Redesigning a minibinder against a transglycosylase SLT domain

The target is a transglycosylase SLT domain-containing protein from Betaproteobacteria.

Target sequence: MMDMPQDMQERVMCSITAAIKYEIPANILLAIAEKEGGKPGQWVRNSNGTHDVGSLQFNTAYLQDLSRYGITADHVAQADCYAHDLAAWRVRQHIKNDRSDIWTKAANYHSRMPEYNSRYRADLIARAVKWVDWLEERFGGE

Starting binder: MNLEILIAVLNSFKKFLSPKYKRKAAKLIEKLKKSGGLSSKEKKEVQKEIKEIFKEYRKILKKEQ

Co-folded model of the target and the binder:
């Protein structure tokens, strides 16, 4: 992870910067971005005709609900930090507004249905623990 | 650059720490902002404080597992 490709380093920095801007723990957003596993310009078709778009794999139905704010699928498909900013905002809404422990609230990013939330939550925690180690190794030294 | 990022990362964790460690993180962040004049001994103390904050944050994360 210390020697990751430059384009991935840029997306990691997007996650860190967005997490700070929206007042969420950086390791949580890093874990979400890793779990979604998308790439700039990536469109993945779902069986219901919607698409998952970009680095954060935003669903086009979700983006349609946001179109009244001028947010488009093309925005989240870009190779910049836009998708990370949107994801951080989305996580912040759940942390701010939802009830329960922080991990359940963060996993509401994916689903509020208990079975889907609990599966996402468990994977999210495992990834978030690894990212804390990475952050300390990369930035916690002299 | 790494210092600014470290400060920002610590700030992102601070809100989720216990009151004791929230205060420790705040003091650490202030020391890091002024780190250009630190002695060798002071740099070692700061590094120990960074490790302590990360260790505590890991405990919080693992407790939620």
């Amino acid at each position: 992870m210390m020697d990751m490709p430059q384009d991935m380093q840029e997306r990691v920095m997007c996650s860190i910067t967005a997490a700070i801007k929206y007042e969420i723990p950086a390791n949580i957003l890093l874990a979400i971005a890793e779990k979604e596993g998308g790439k700039p310009g990536q469109w993945v078709r779902n069986s219901n005709g919607t698409h998952d778009v970009g680095s954060l794999q935003f669903n086009t139905a979700y983006l349609q609900d946001l179109s009244r704010y001028g947010i488009t699928a093309d925005h989240v498909a870009q190779a910049d930090c836009y998708a990370h900013d949107l994801a951080a905002w989305r996580v912040r809404q759940h942390i701010k507004n939802d009830r329960s422990d922080i991990w359940t609230k963060a996993a509401n990013y994916h689903s509020r249905m208990p079975e889907y939330n609990s599966r996402y939550r468990a994977d999210l925690i495992a990834r978030a623990v690894k990212w804390v180690d990475w952050l300390e190794e990369r930035f916690g030294g002299e | 650059m790494n210092l600014e990022i470290l400060i920002a990362v610590l700030n992102s964790f601070k809100k989720f720490l216990s009151p004791k460690y929230k205060r420790k993180a705040a003091k650490l962040i202030e020391k890091l902002k002024k780190s250009g004049g630190l002695s060798s001994k002071e740099k070692k103390e700061v590094q120990k404080e960074i490790k302590e904050i990360f260790k505590e944050y890991r405990k919080i994360l693992k407790k939620e597992q």

Every structure and outcome here is a computed prediction, and none has been tested by experiment.

The first trial is R58→Q. In the binder's third helix, R58 rests against target V132 and forms salt bridges with D133 and E136. Is the variant worse at binding than its parent sequence, the starting design?

Prediction: Yes, it is worse. Q58 contacts target V129 and V132 and hydrogen-bonds to D133 and the V129 backbone, but a neutral amide probably cannot replace a positive charge beside these acids.

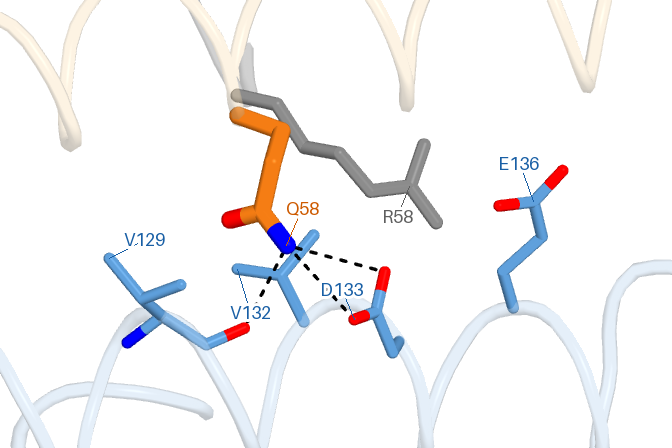
R58→Q with target V129, V132, D133 and E136, showing the old side chain in gray, the new in orange and target residues in blue. Dashes in these pictures mark polar contacts in a single prediction; some don't hold up in repeat predictions, and the text doesn't count them.

The next trial combines N2→D, I5→L and E64→D. In the first helix, N2 touches target F139, and I5 touches M13 and F139. In the third, E64 meets target W103 and pairs with R121. Do these substitutions disrupt association?

Prediction: Yes, association is disrupted. L5 adds target I16 and R138, but D2 and D64 only graze the surface. The shorter D64 loses its salt bridge, a plausible cause that this combination cannot isolate.

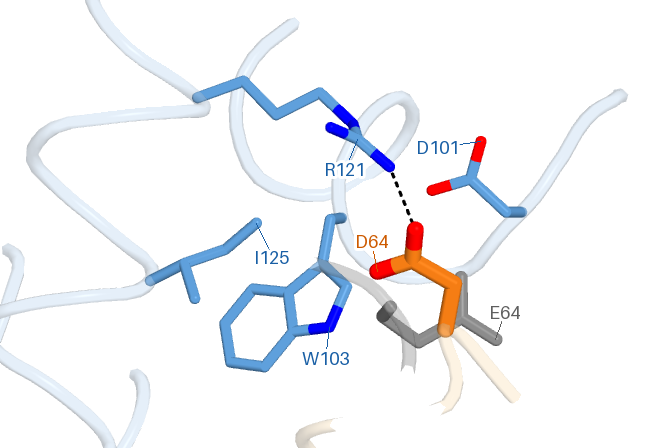
E64→D with target D101, W103, R121 and I125.

N2→D now comes with F16→Y and Q47→R. N2 touches target F139, first-helix F16 lies against target P25 and I102, and third-helix Q47 hardly reaches target E142. How should this variant rank against the parent sequence?

Prediction: Above it, and all three substitutions are carried forward. D2 forms a salt bridge with target R138, despite the like charge of nearby E142. Y16 keeps the old ring's contacts, and R47 remains peripheral. The new charge pair may help, but no substitution can be credited alone.

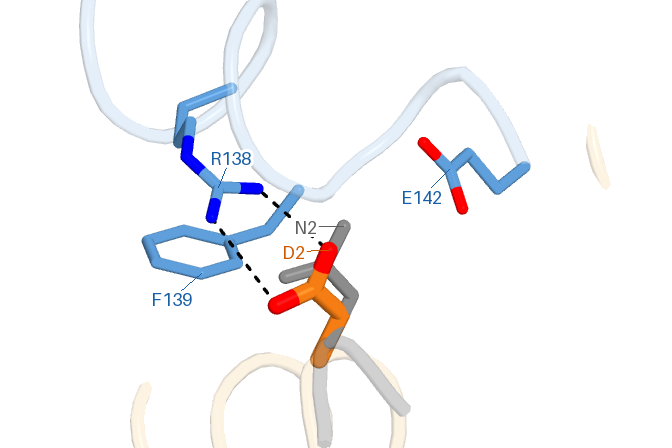
N2→D with target R138, F139 and E142.

Consider V9→P, I50→V and Q65→E together. First-helix V9 contacts target L135, third-helix I50 meets target G140, and Q65, in the terminal loop, touches target I125. Will the target be bound less tightly?

Prediction: Yes, far less tightly, and no reliable complex emerges. Proline lacks the amide hydrogen that a helix needs, making P9 a likely culprit, though the other changes may contribute.

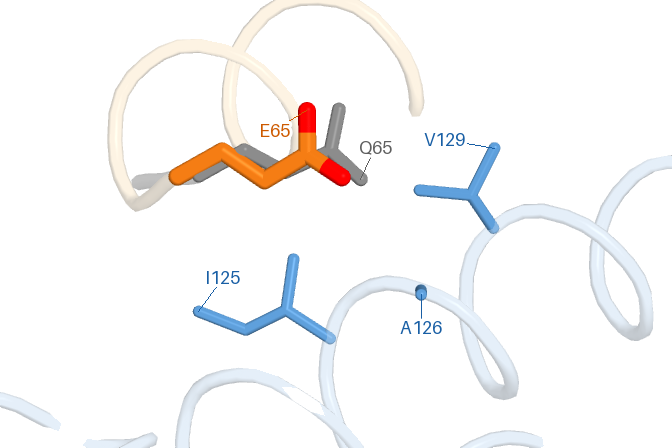
Q65→E with target I125, A126 and V129.

Binder E64 leans on target W103 and pairs with R121, but also lies near the negative D101. How would E64→M change engagement with the target?

Prediction: It weakens engagement. M64 contacts target I102 and W103 and makes a backbone hydrogen bond to R121. Losing the salt bridge apparently costs more than relieving the repulsion gains.

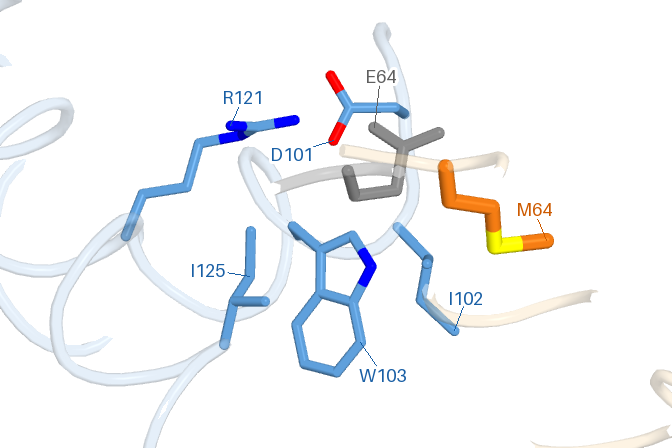
E64→M with target D101, I102, W103 and R121.

In the parent sequence, first-helix S12 touches target P25 and hydrogen-bonds to the backbone of A26. Does S12→A disrupt association?

Prediction: No, association is promoted, and A12 is kept. It only brushes target I24 and P25, but binder I5, F13 and F54 gain contacts with target I20, P25 and V132, respectively, while binder V9 leaves target L135. Alanine may stabilize the helix and let it settle more favorably.

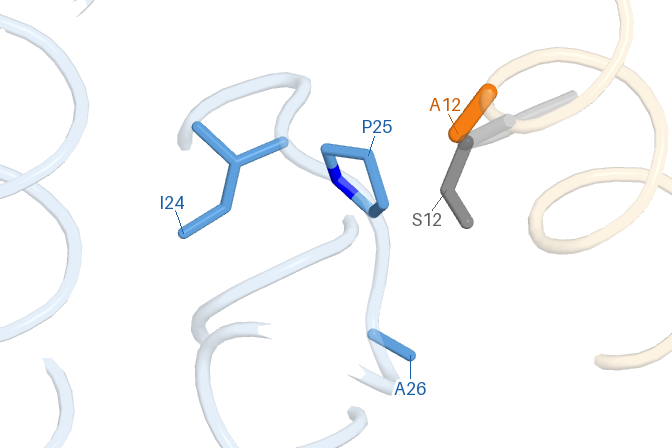
S12→A with target I24, P25 and A26.

Binder I5 now sits against target I20 and F139. Is the I5→M variant worse at binding than the parent sequence?

Prediction: Yes, it is worse. M5 keeps those partners and adds target M13, so the contacts do not explain the result. Holding a more flexible side chain still may carry a cost.

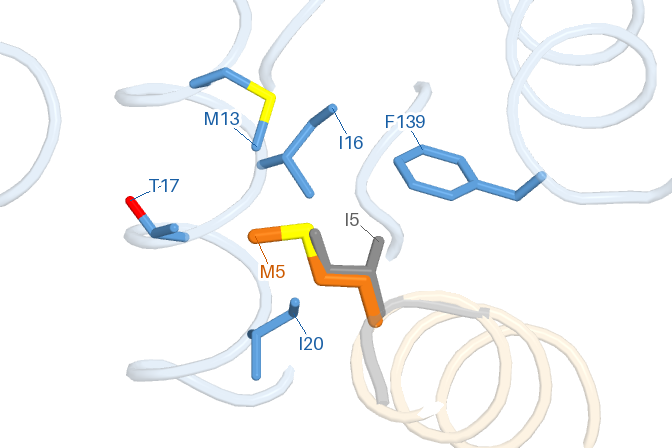
I5→M with target M13, I20 and F139.

The binder's last residue, Q65, rests on target I125. How should Q65→F rank against the parent sequence?

Prediction: Far below it. F65 still touches I125 and makes a backbone hydrogen bond to target R121, but binder E64 loses its contact with target W103 and its salt bridge to R121. The ring seems to be accommodated at its neighbor's expense.

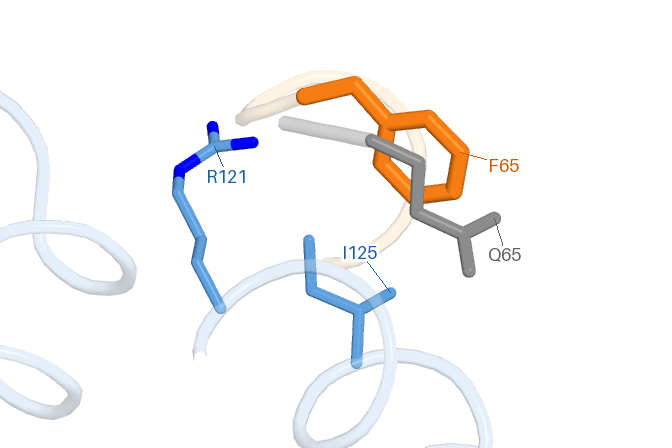
Q65→F with target R121 and I125, the old binder overlaid on the new pose.

Binder A8, midway along the first helix, faces target I20. Will the target be bound less tightly after A8→P?

Prediction: Yes, much less tightly, and the binder cannot be placed with confidence. Proline probably distorts the helix that presents the surrounding nonpolar side chains.

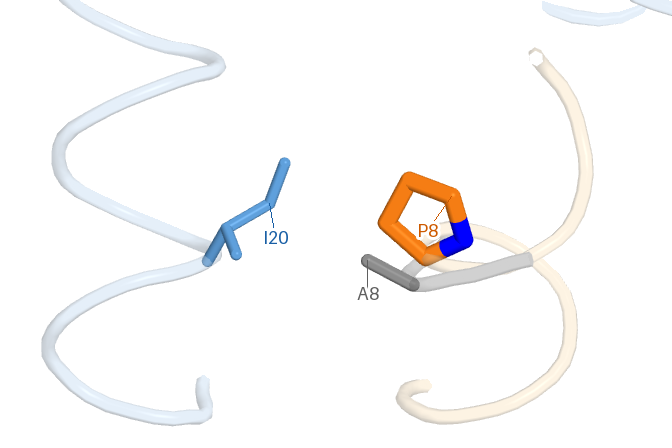
A8→P with target I20, the variant overlaid on the earlier design's pose.

In the third helix, binder F54 lies across target V132, L135 and E136. How would F54→I change engagement?

Prediction: It weakens engagement greatly, leaving no dependable bound arrangement. Isoleucine is also hydrophobic, so the ring's reach and flat shape probably matter here.

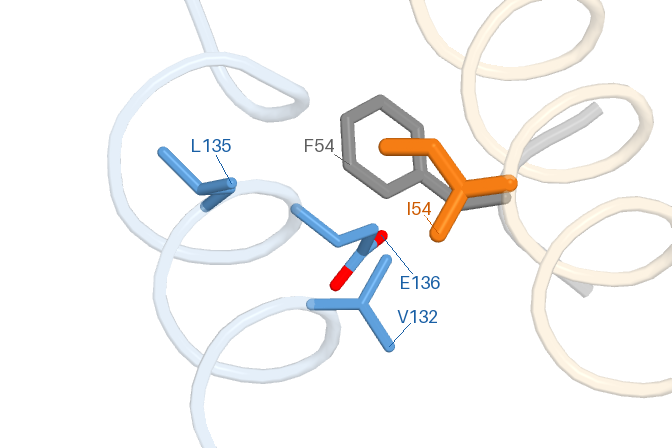
F54→I with target V132, L135 and E136.

Binder Y16 covers target P25 and I102. Does Y16→W disrupt association?

Prediction: Yes, severely. W16 keeps those contacts and reaches target I95, and binder R58 regains target V132, but binder F13 loses target P25. The larger ring may crowd this patch, though the contacts hardly account for so large a drop.

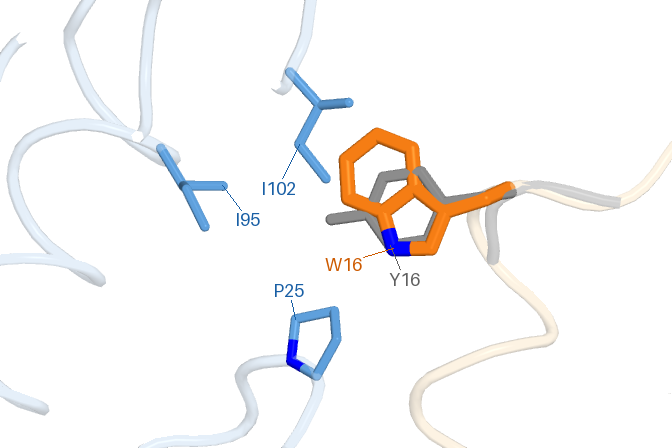
Y16→W with target P25, I95 and I102.

Late in the third helix, binder L61 touches target W103, V129 and V132. How should L61→I rank against the parent sequence?

Prediction: Above it, so I61 is carried forward. It retains target W103 and V129 but gives up V132, which binder R58 now contacts, while binder R47 settles against target E142. Isoleucine's different branching may improve the fit of the whole helix.

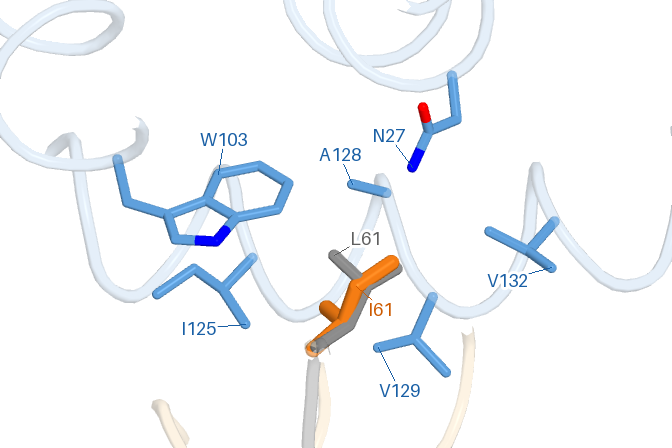
L61→I with target W103, V129 and V132.

Binder L6, in the first helix, presses against target F139. Will the target be bound less tightly after L6→D?

Prediction: Yes, far less tightly, with no trustworthy placement of the binder. A carboxylate is costly to shield from water beside a nonpolar ring, and aspartate also suits helices poorly, so either effect could be responsible.

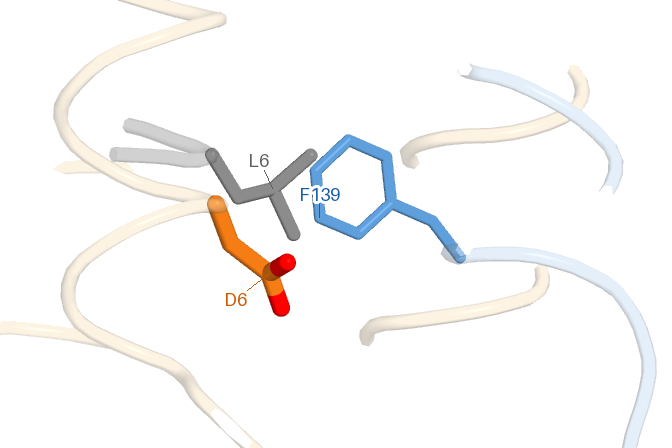
L6→D with target F139.

Take F13→Y, R47→K and I50→V together. First-helix F13 touches target P25 and N27, R47 now forms a salt bridge with target E142, and I50 meets target G140. How would these substitutions change engagement?

Prediction: They weaken it. Y13 keeps target P25 but loses N27, K47 loses the salt bridge and merely skims target G141, and V50 still meets target G140. Either loss could matter, but their effects cannot be separated.

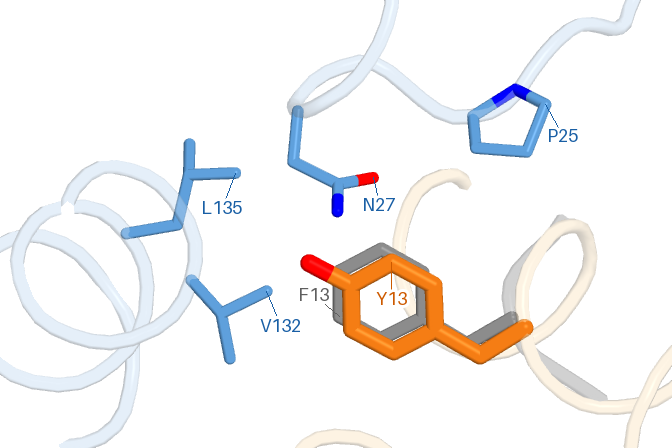
F13→Y with target P25, N27, V132 and L135.

Binder A12 makes only glancing contact with target I24 and P25. Is the A12→L variant worse at binding than the parent sequence?

Prediction: No, it is about equivalent, and alanine stays. L12 reaches target I20, E23 and I24, while binder I5 loses target I20 and binder F13 loses target P25. Gains and losses appear to cancel.

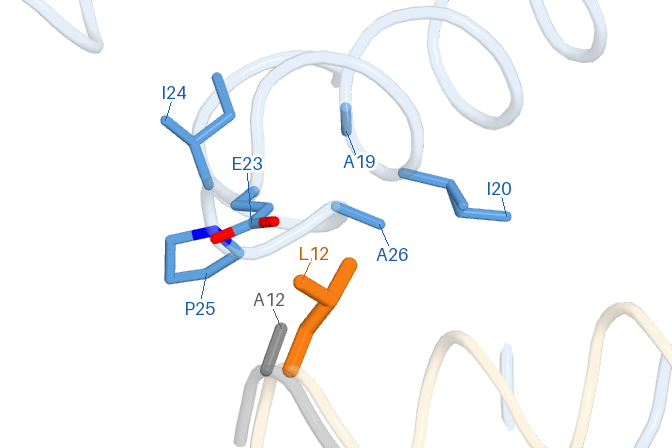
A12→L with target I20, E23, I24 and P25.

Binder F54 still spans target V132, L135 and E136. Does F54→S disrupt association?

Prediction: Yes, severely, and no convincing complex forms. Small, polar serine presumably leaves this surface uncovered. Together with the isoleucine result, this suggests a need for the broad ring.

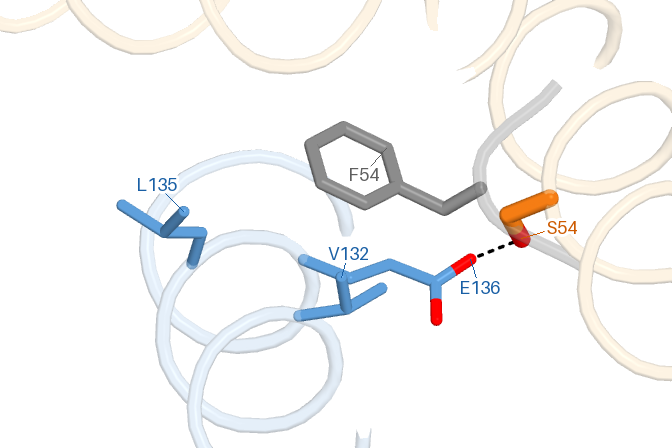
F54→S with target V132, L135 and E136.

The best design carries N2→D, S12→A, F16→Y, Q47→R and L61→I. Its interface is modelled with confidence, and it is predicted to bind far better than the starting design.

Final binder: MDLEILIAVLNAFKKYLSPKYKRKAAKLIEKLKKSGGLSSKEKKEVRKEIKEIFKEYRKIIKKEQ

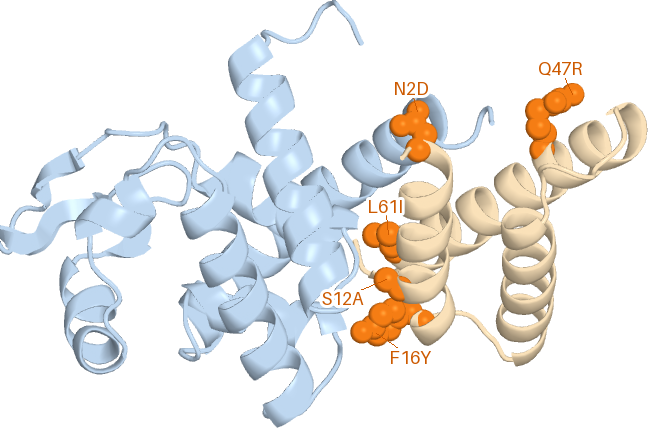
The final complex, with the target in pale blue, the binder in pale orange and side chains that differ from the start as orange spheres.

The predictions favor a binder that presents well-fitted nonpolar side chains from its first and third helices. On the first, I5, L6 and A8 cover target I20 and F139, while the rings of F13 and Y16 meet target P25. Position 12 does better with alanine than serine, and leucine adds nothing. On the third, F54 covers target V132 and L135, and isoleucine at 61 suits target W103 and V129. Binder Y57 hydrogen-bonds to target N27, though its importance is untested.

Around this core, the predictions favor complementary charges: arginine at 58 for target D133 and E136, and glutamate at 64 for target R121. Binder D2 and R47 pair with target R138 and E142, respectively, but are tested only in combinations. The same results argue against proline in the first helix, aspartate at 6, losing the ring at 54, and choosing methionine at 5, tryptophan at 16 or phenylalanine at 65, where new contacts come with weaker predicted binding.